Biochemist: A phenylalanine sits amid a leucine-rich helical surface on our target, GSK3-beta interaction protein from Xenopus tropicalis.

The target sequence is: MEVDYNPMDLPVNTVYEDESEFRDLEGTDVKDMCLEAEAIVNDVLFAVGNMFVSKTLPCAVDVAYINVEIKEGTRYCLELTDAGLRVAGYAFDHLAEGLCSQYHETVYSLLDSLSPAYREAFGNALLQRLEALKRDGQS

The starting minibinder is: SAALREATFMAEHFTPMLPRVGNLDLIRRVFEALRDVARMNPRERRLQRAYRDFRPAYERVLQ

The predicted pose of the binder on its target:
């Protein structure tokens, strides 16, 4: 996913806007943070130790929470709203009261700020994709 | 192709991370692979731009 969410370039799941299960109602284009949270997890799961949308904190059209354990072992609870992503707590499913944290426009920016191992995992995945393109799509 | 577009997207996002990636061997391997893929696809404008942006960022890390 881009560091800046580009309104013109949706994630890999742009196809879901037309006929996704959550979009069975035609003409429904309301942002759903719960759905976006799942897409975000899928985008970066390869580069973290564990990550999943919270099953106990709100998951709604206006807010969702994502639990993440970075490869370094540290756990966070992230808040996703239309303002972006921020660290909301330092344990799964737990919100730290009074925490003021920086909003990031993208999950890439947030994880880059938290996890050196994330950067290396991203690079390794990119390398794997480029090497596959060398073997495959051009022969 | 979808695979080419995805790799291009990832290269664009990896470029600003380069100063903070500690593994120079990985960065070199990515650069060489990206260069090769760009050479194999000379008409892919977005890919060519991604390579042109990546190269100076990579060279800066070598200094």
């Amino acid at each position: 996913m881009e560091v800046d969410y580009n309104p013109m370039d949706l994630p890999v799941n742009t196809v879901y806007e037309d006929e996704s299960e959550f979009r069975d109602l035609e003409g429904t284009d309301v942002k759903d943070m719960c759905l976006e949270a799942e897409a975000i997890v899928n985008d970066v799961l390869f580069a973290v130790g564990n990550m999943f949308v919270s099953k106990t904190l709100p998951c709604a059209v206006d807010v969702a929470y994502i639990n993440v354990e970075i490869k370094e072992g540290t756990r966070y609870c992230l808040e996703l709203t239309d303002a972006g992503l921020r660290v909301a707590g330092y344990a799964f499913d737990h919100l730290a009261e009074g925490l003021c944290s920086q909003y990031h426009e993208t999950v890439y920016s947030l994880l880059d700020s938290l996890s050196p191992a994330y950067r290396e995992a991203f690079g390794n995945a990119l390398l794997q994709r480029l090497e596959a393109l060398k073997r495959d799509g051009q022969s | 192709s979808a695979a080419l577009r995805e790799a291009t997207f990832m290269a664009e996002h990896f470029t600003p991370m380069l100063p903070r990636v500690g593994n120079l061997d990985l960065i070199r391997r990515v650069f060489e692979a990206l260069r090769d893929v760009a050479r194999m696809n000379p008409r892919e404008r977005r890919l060519q731009r991604a390579y042109r942006d990546f190269r100076p960022a990579y060279e800066r890390v070598l200094q």

Structural biologist: That is target F122, which faces the binder's first helix. Nothing here is measured; structures and outcomes alike are computed. Each design is made from, and compared with, the best so far, called the template. Mutations are always in the binder, and residues numbered above 100 always belong to the target.

Biochemist: What happens with F14V and L34Q? F14, in helix 1, rests on F122, G123 and L126, while L34, in helix 2, meets L130.

Structural biologist: Predicted binding is about the same. V14 keeps F122 and L126 but loses G123, and Q34 only grazes L130. The remaining nonpolar contact may be enough. The starting design stays the template.

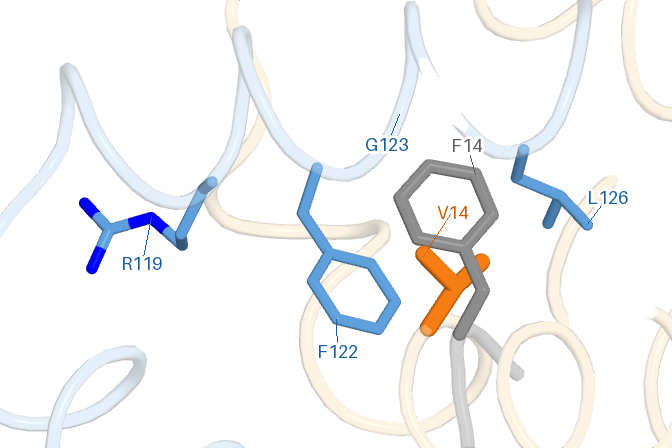
F14V beside target R119, F122, G123 and L126, with the old side chain gray, the new one orange and target residues blue. Only one of the repeated predictions is pictured each time, with dashes for its possible hydrogen bonds; some don't hold up in repeat predictions, and the text doesn't count them.

Biochemist: And M40W? This helix 2 methionine lies against target K134.

Structural biologist: The predicted effect is neutral, so it is not kept. W40 touches K134 and reaches Q138, but extra bulk at this edge of the site seems to add little.

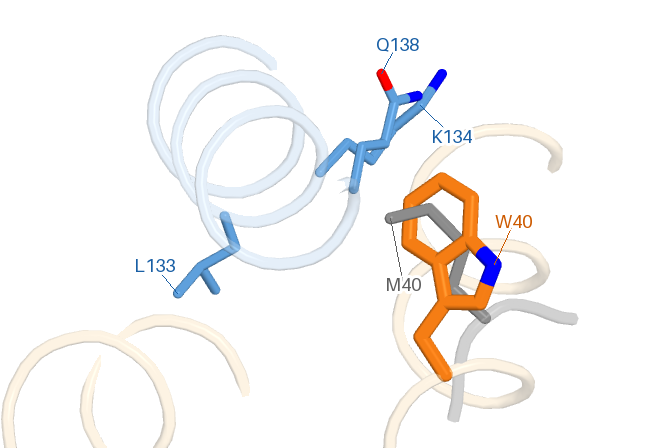
M40W with target L133, K134 and Q138.

Biochemist: How about M40Q with D36Q? Both old residues contact K134 from helix 2, and D36 forms a salt bridge with it.

Structural biologist: Predicted binding hardly moves, and the template stands. Q36 still touches K134 without the charge pairing. Q40 meets G137 and Q138, with hydrogen bonds to the K134 backbone and Q138. These may offset the lost bridge, or neither may matter much.

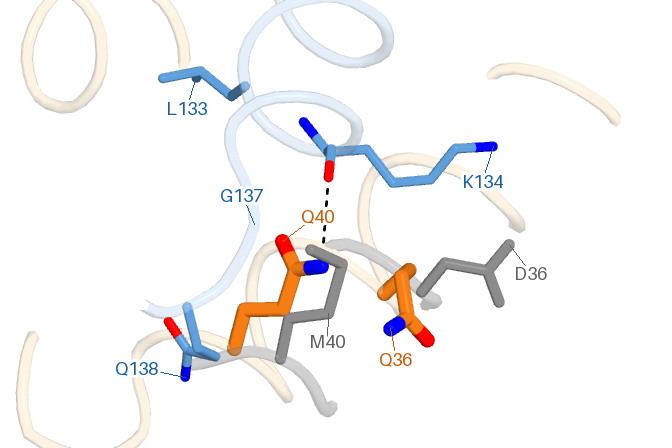
M40Q and D36Q with target L133, K134, G137 and Q138.

Biochemist: What about A3E and T8I in helix 1? A3 just brushes L133, and T8 has no lasting target contact.

Structural biologist: The pair is computed to be neutral and is left behind. E3 still only brushes L133, and I8 finds no partner, so both probably lie too far out to count.

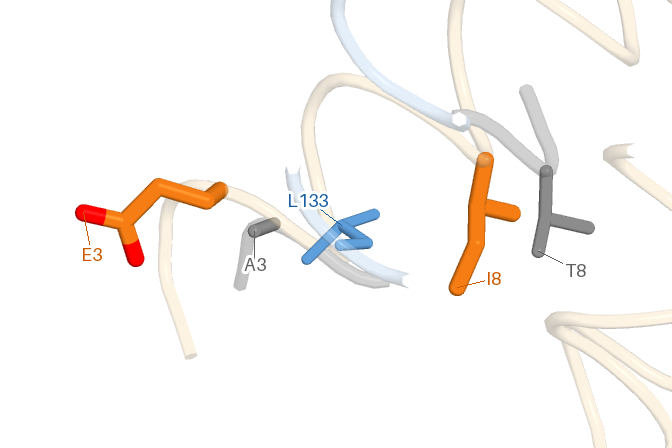
A3E and T8I with target L133.

Biochemist: Take N23F with V30W. The loop residue N23 hydrogen-bonds to E120, and V30, in helix 2, sits against L126 and L127.

Structural biologist: Predicted binding is weaker, and both are dropped. F23 loses the hydrogen bond and makes no lasting contact instead. W30 touches L126 and L130, while binder M17 slips off F122. The missing polar bond, crowding by tryptophan, or both could be responsible.

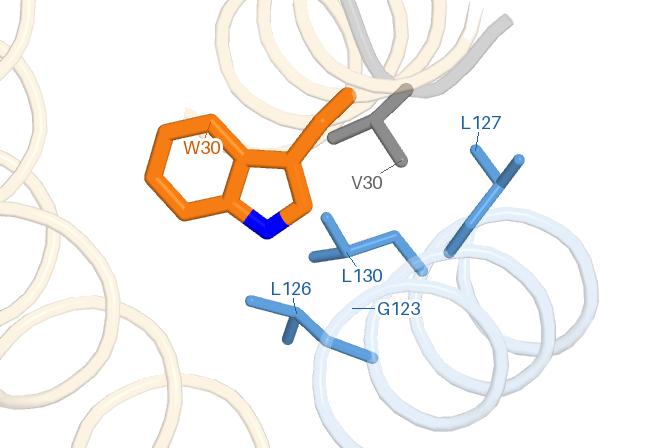
V30W with target G123, L126, L127 and L130.

Biochemist: What if that valine against the leucines takes V30T, together with H13E? H13, in helix 1, leans on target Y108.

Structural biologist: This is computed to be favorable and becomes the template. E13 touches F122 as well as Y108, T30 keeps L126 but not L127, and binder A11 gains L126. Glutamate's flexible stem may fit better beside the aromatic rings, though this design alone cannot separate the mutations.

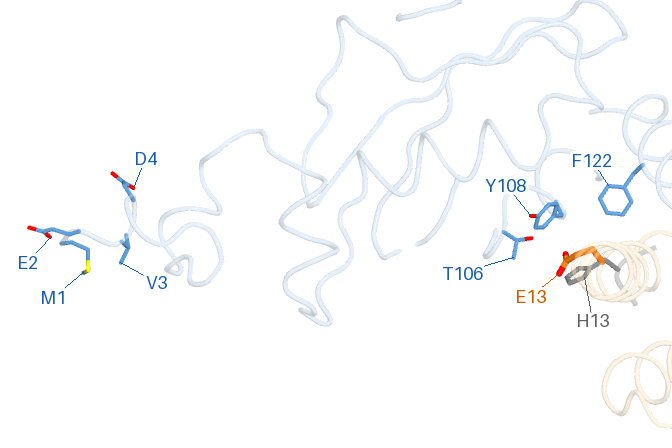
H13E with target residues including T106, Y108 and F122.

Biochemist: How do F9H and N41L fare? F9, in helix 1, also rests on Y108, while the loop residue N41 has no regular target partner.

Structural biologist: Predicted binding is stronger, and both are carried forward. H9 stays against Y108 and adds a hydrogen bond, which phenylalanine's ring cannot supply. L41 remains off the interface. The new bond is a tempting explanation, but the mutations arrive together.

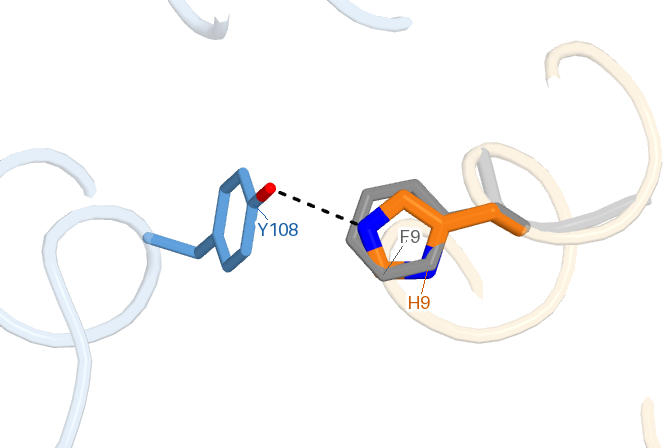
F9H beside target Y108, with the old binder laid onto the new pose.

Biochemist: Then what does H9F do alone, replacing the histidine bonded to Y108 while keeping L41?

Structural biologist: There is little predicted change, so the template retains H9. F9 touches Y108 without the hydrogen bond, which therefore looks dispensable. That suggests N41L contributes to the earlier gain, although the contacts do not show how.

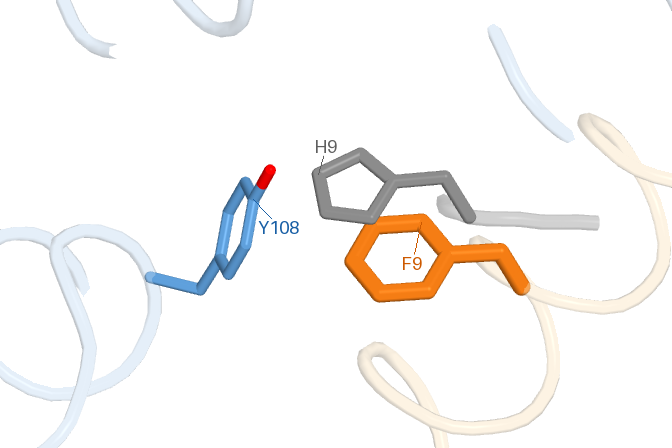
H9F with target Y108.

Biochemist: Consider M10D with R45H. M10, in helix 1, nestles among target F46, F122, A125, L126 and R129. Binder R45, in helix 3, makes no sustained contact.

Structural biologist: The predicted effect is negative, and neither is kept. D10 touches F122 and forms a salt bridge with R129, but gives up F46, A125 and L126. H45 stays uninvolved. The likely cost is a short, charged side chain in a largely hydrophobic pocket, which the bridge apparently cannot repay.

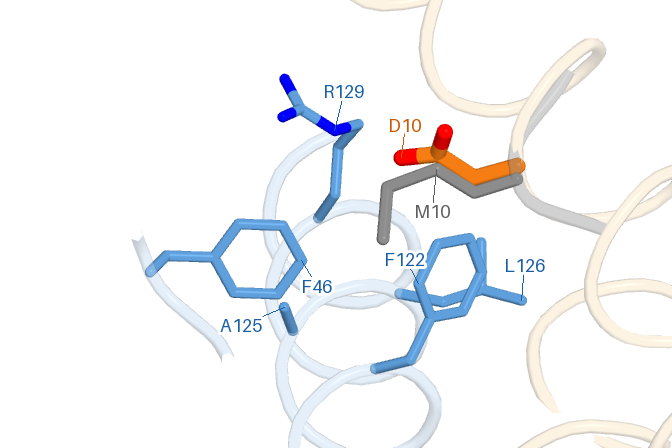
M10D with target F46, F122, A125, L126 and R129.

Biochemist: And T30V, restoring valine where threonine touches L126?

Structural biologist: It is computed to make little difference, and T30 stays. V30 contacts both L126 and L127 again. Either small side chain seems to serve, which points to H13E as the likelier source of that pair's gain.

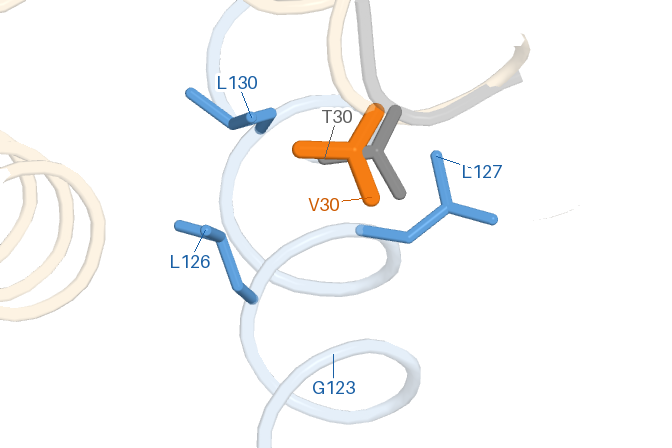
T30V with target G123, L126, L127 and L130.

Biochemist: What of R45Y, at the helix 3 arginine that lacks a target partner?

Structural biologist: Predicted binding stays level, as does the choice of template. Y45 makes no lasting contact either. This tolerance supports the idea that M10D, more than R45H, causes the earlier loss.

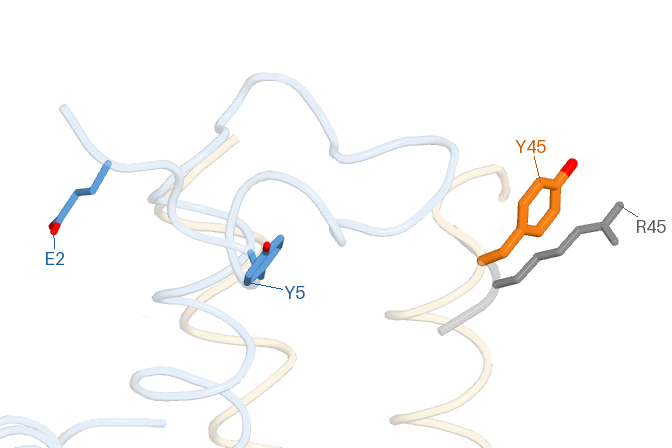
R45Y with target E2 and Y5.

Biochemist: Suppose H9F comes with F14Y. H9 hydrogen-bonds to Y108, and F14 covers F122, G123 and L126.

Structural biologist: Together they have a neutral predicted effect and are not adopted. F9 again touches Y108 without the bond, and Y14 covers the same residues as phenylalanine. There appears to be room for the hydroxyl, but no reward for it.

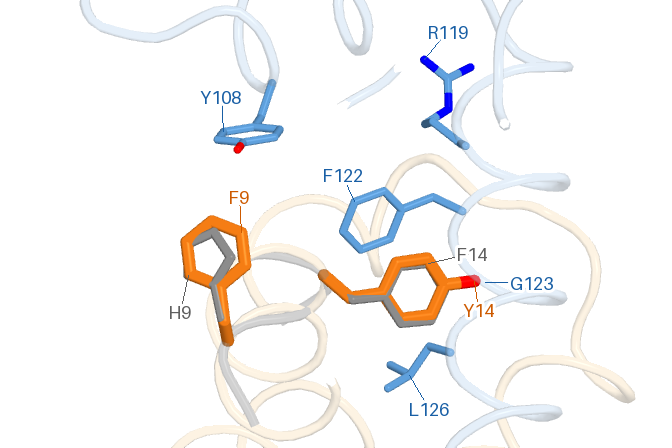
F14Y and H9F with target Y108, R119, F122, G123 and L126.

Biochemist: What does M17D do? In the template, this helix 1 methionine lies against D112, Y118, R119 and F122.

Structural biologist: Predicted binding is far weaker, so M17 stays. The binder can no longer be placed reliably, leaving the contacts of D17 unknown. Plausibly, aspartate removes nonpolar cover from Y118 and F122 while bringing a negative charge close to D112.

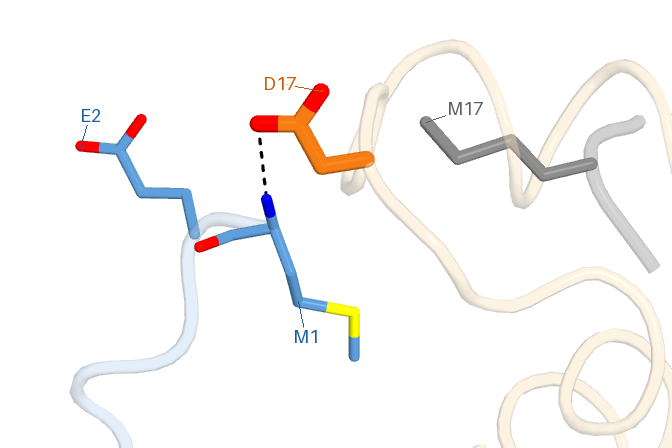
M17D with target M1 and E2, the old binder laid onto the new pose.

Biochemist: And its neighbor, P16K? The proline is in helix 1, with no persistent target contact.

Structural biologist: The predicted effect is positive, and K16 joins the template. It only skims D112, so direct contact explains little. Replacing proline may steady the helix, and lysine may be loosely attracted to that aspartate.

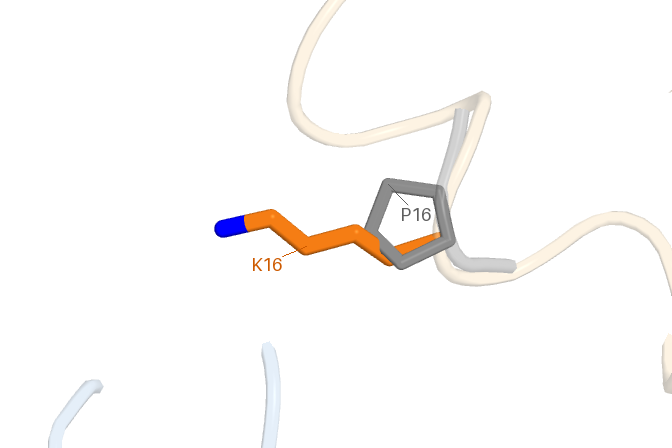
P16K, with no target residue near enough to be drawn.

Biochemist: What about H9Y with E13W? H9 hydrogen-bonds to Y108, and E13 touches Y108 and F122.

Structural biologist: The pair is computed to be strongly unfavorable and is discarded. Y9 touches Y108 without the bond, while W13 spreads over T106, Y108, S109 and F122. Binder M10 loses target F46, and binder M17 loses D112. Since position 9 tolerates phenylalanine, I suspect the bulky tryptophan disturbs how helix 1 sits, though no design isolates it.

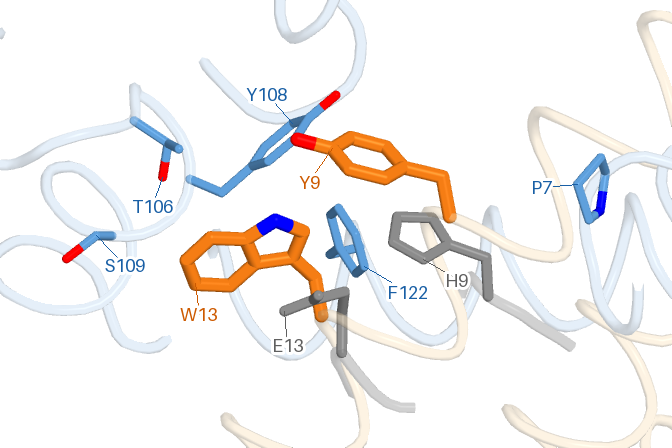
E13W and H9Y with target P7, T106, Y108, S109 and F122.

Biochemist: Which design comes out best overall?

Structural biologist: The one carrying F9H, H13E, P16K, V30T and N41L. Its predicted binding is far stronger than the starting design's, and its interface is modelled with confidence.

Its sequence is: SAALREATHMAEEFTKMLPRVGNLDLIRRTFEALRDVARMLPRERRLQRAYRDFRPAYERVLQ

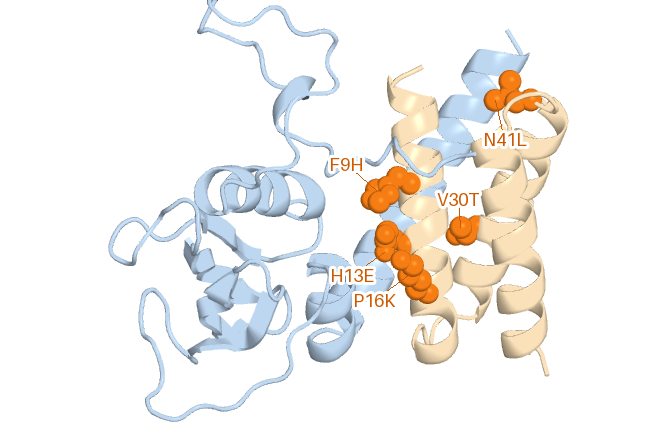
The whole final complex, with the target pale blue, the binder pale orange and side chains that differ from the start as orange spheres.

Biochemist: So what does this target want from a binder?

Structural biologist: The predictions favor long, nonpolar side chains like methionine at binder positions 10 and 17, flanking target F122. Between them, F14 supplies a hydrophobic surface that tolerates some variation, and helix 2 extends the cover toward L130 and L133 through A33, L34 and V37. Around this core, the best design keeps salt bridges from binder E6 to R129 and binder R20 to D112, plus the hydrogen bond from binder N23 to E120, though none is tested alone.

They also favor glutamate at 13, lysine over proline at 16, a small residue at 30 and possibly leucine at 41. Position 9 accepts histidine or phenylalanine, and changes at 3, 8, 36, 40 and 45 offer little. They argue against aspartate in place of either methionine, especially M17, and, less certainly, against tryptophan at 13 or 30. A side chain that touches more of the target does not necessarily strengthen predicted binding.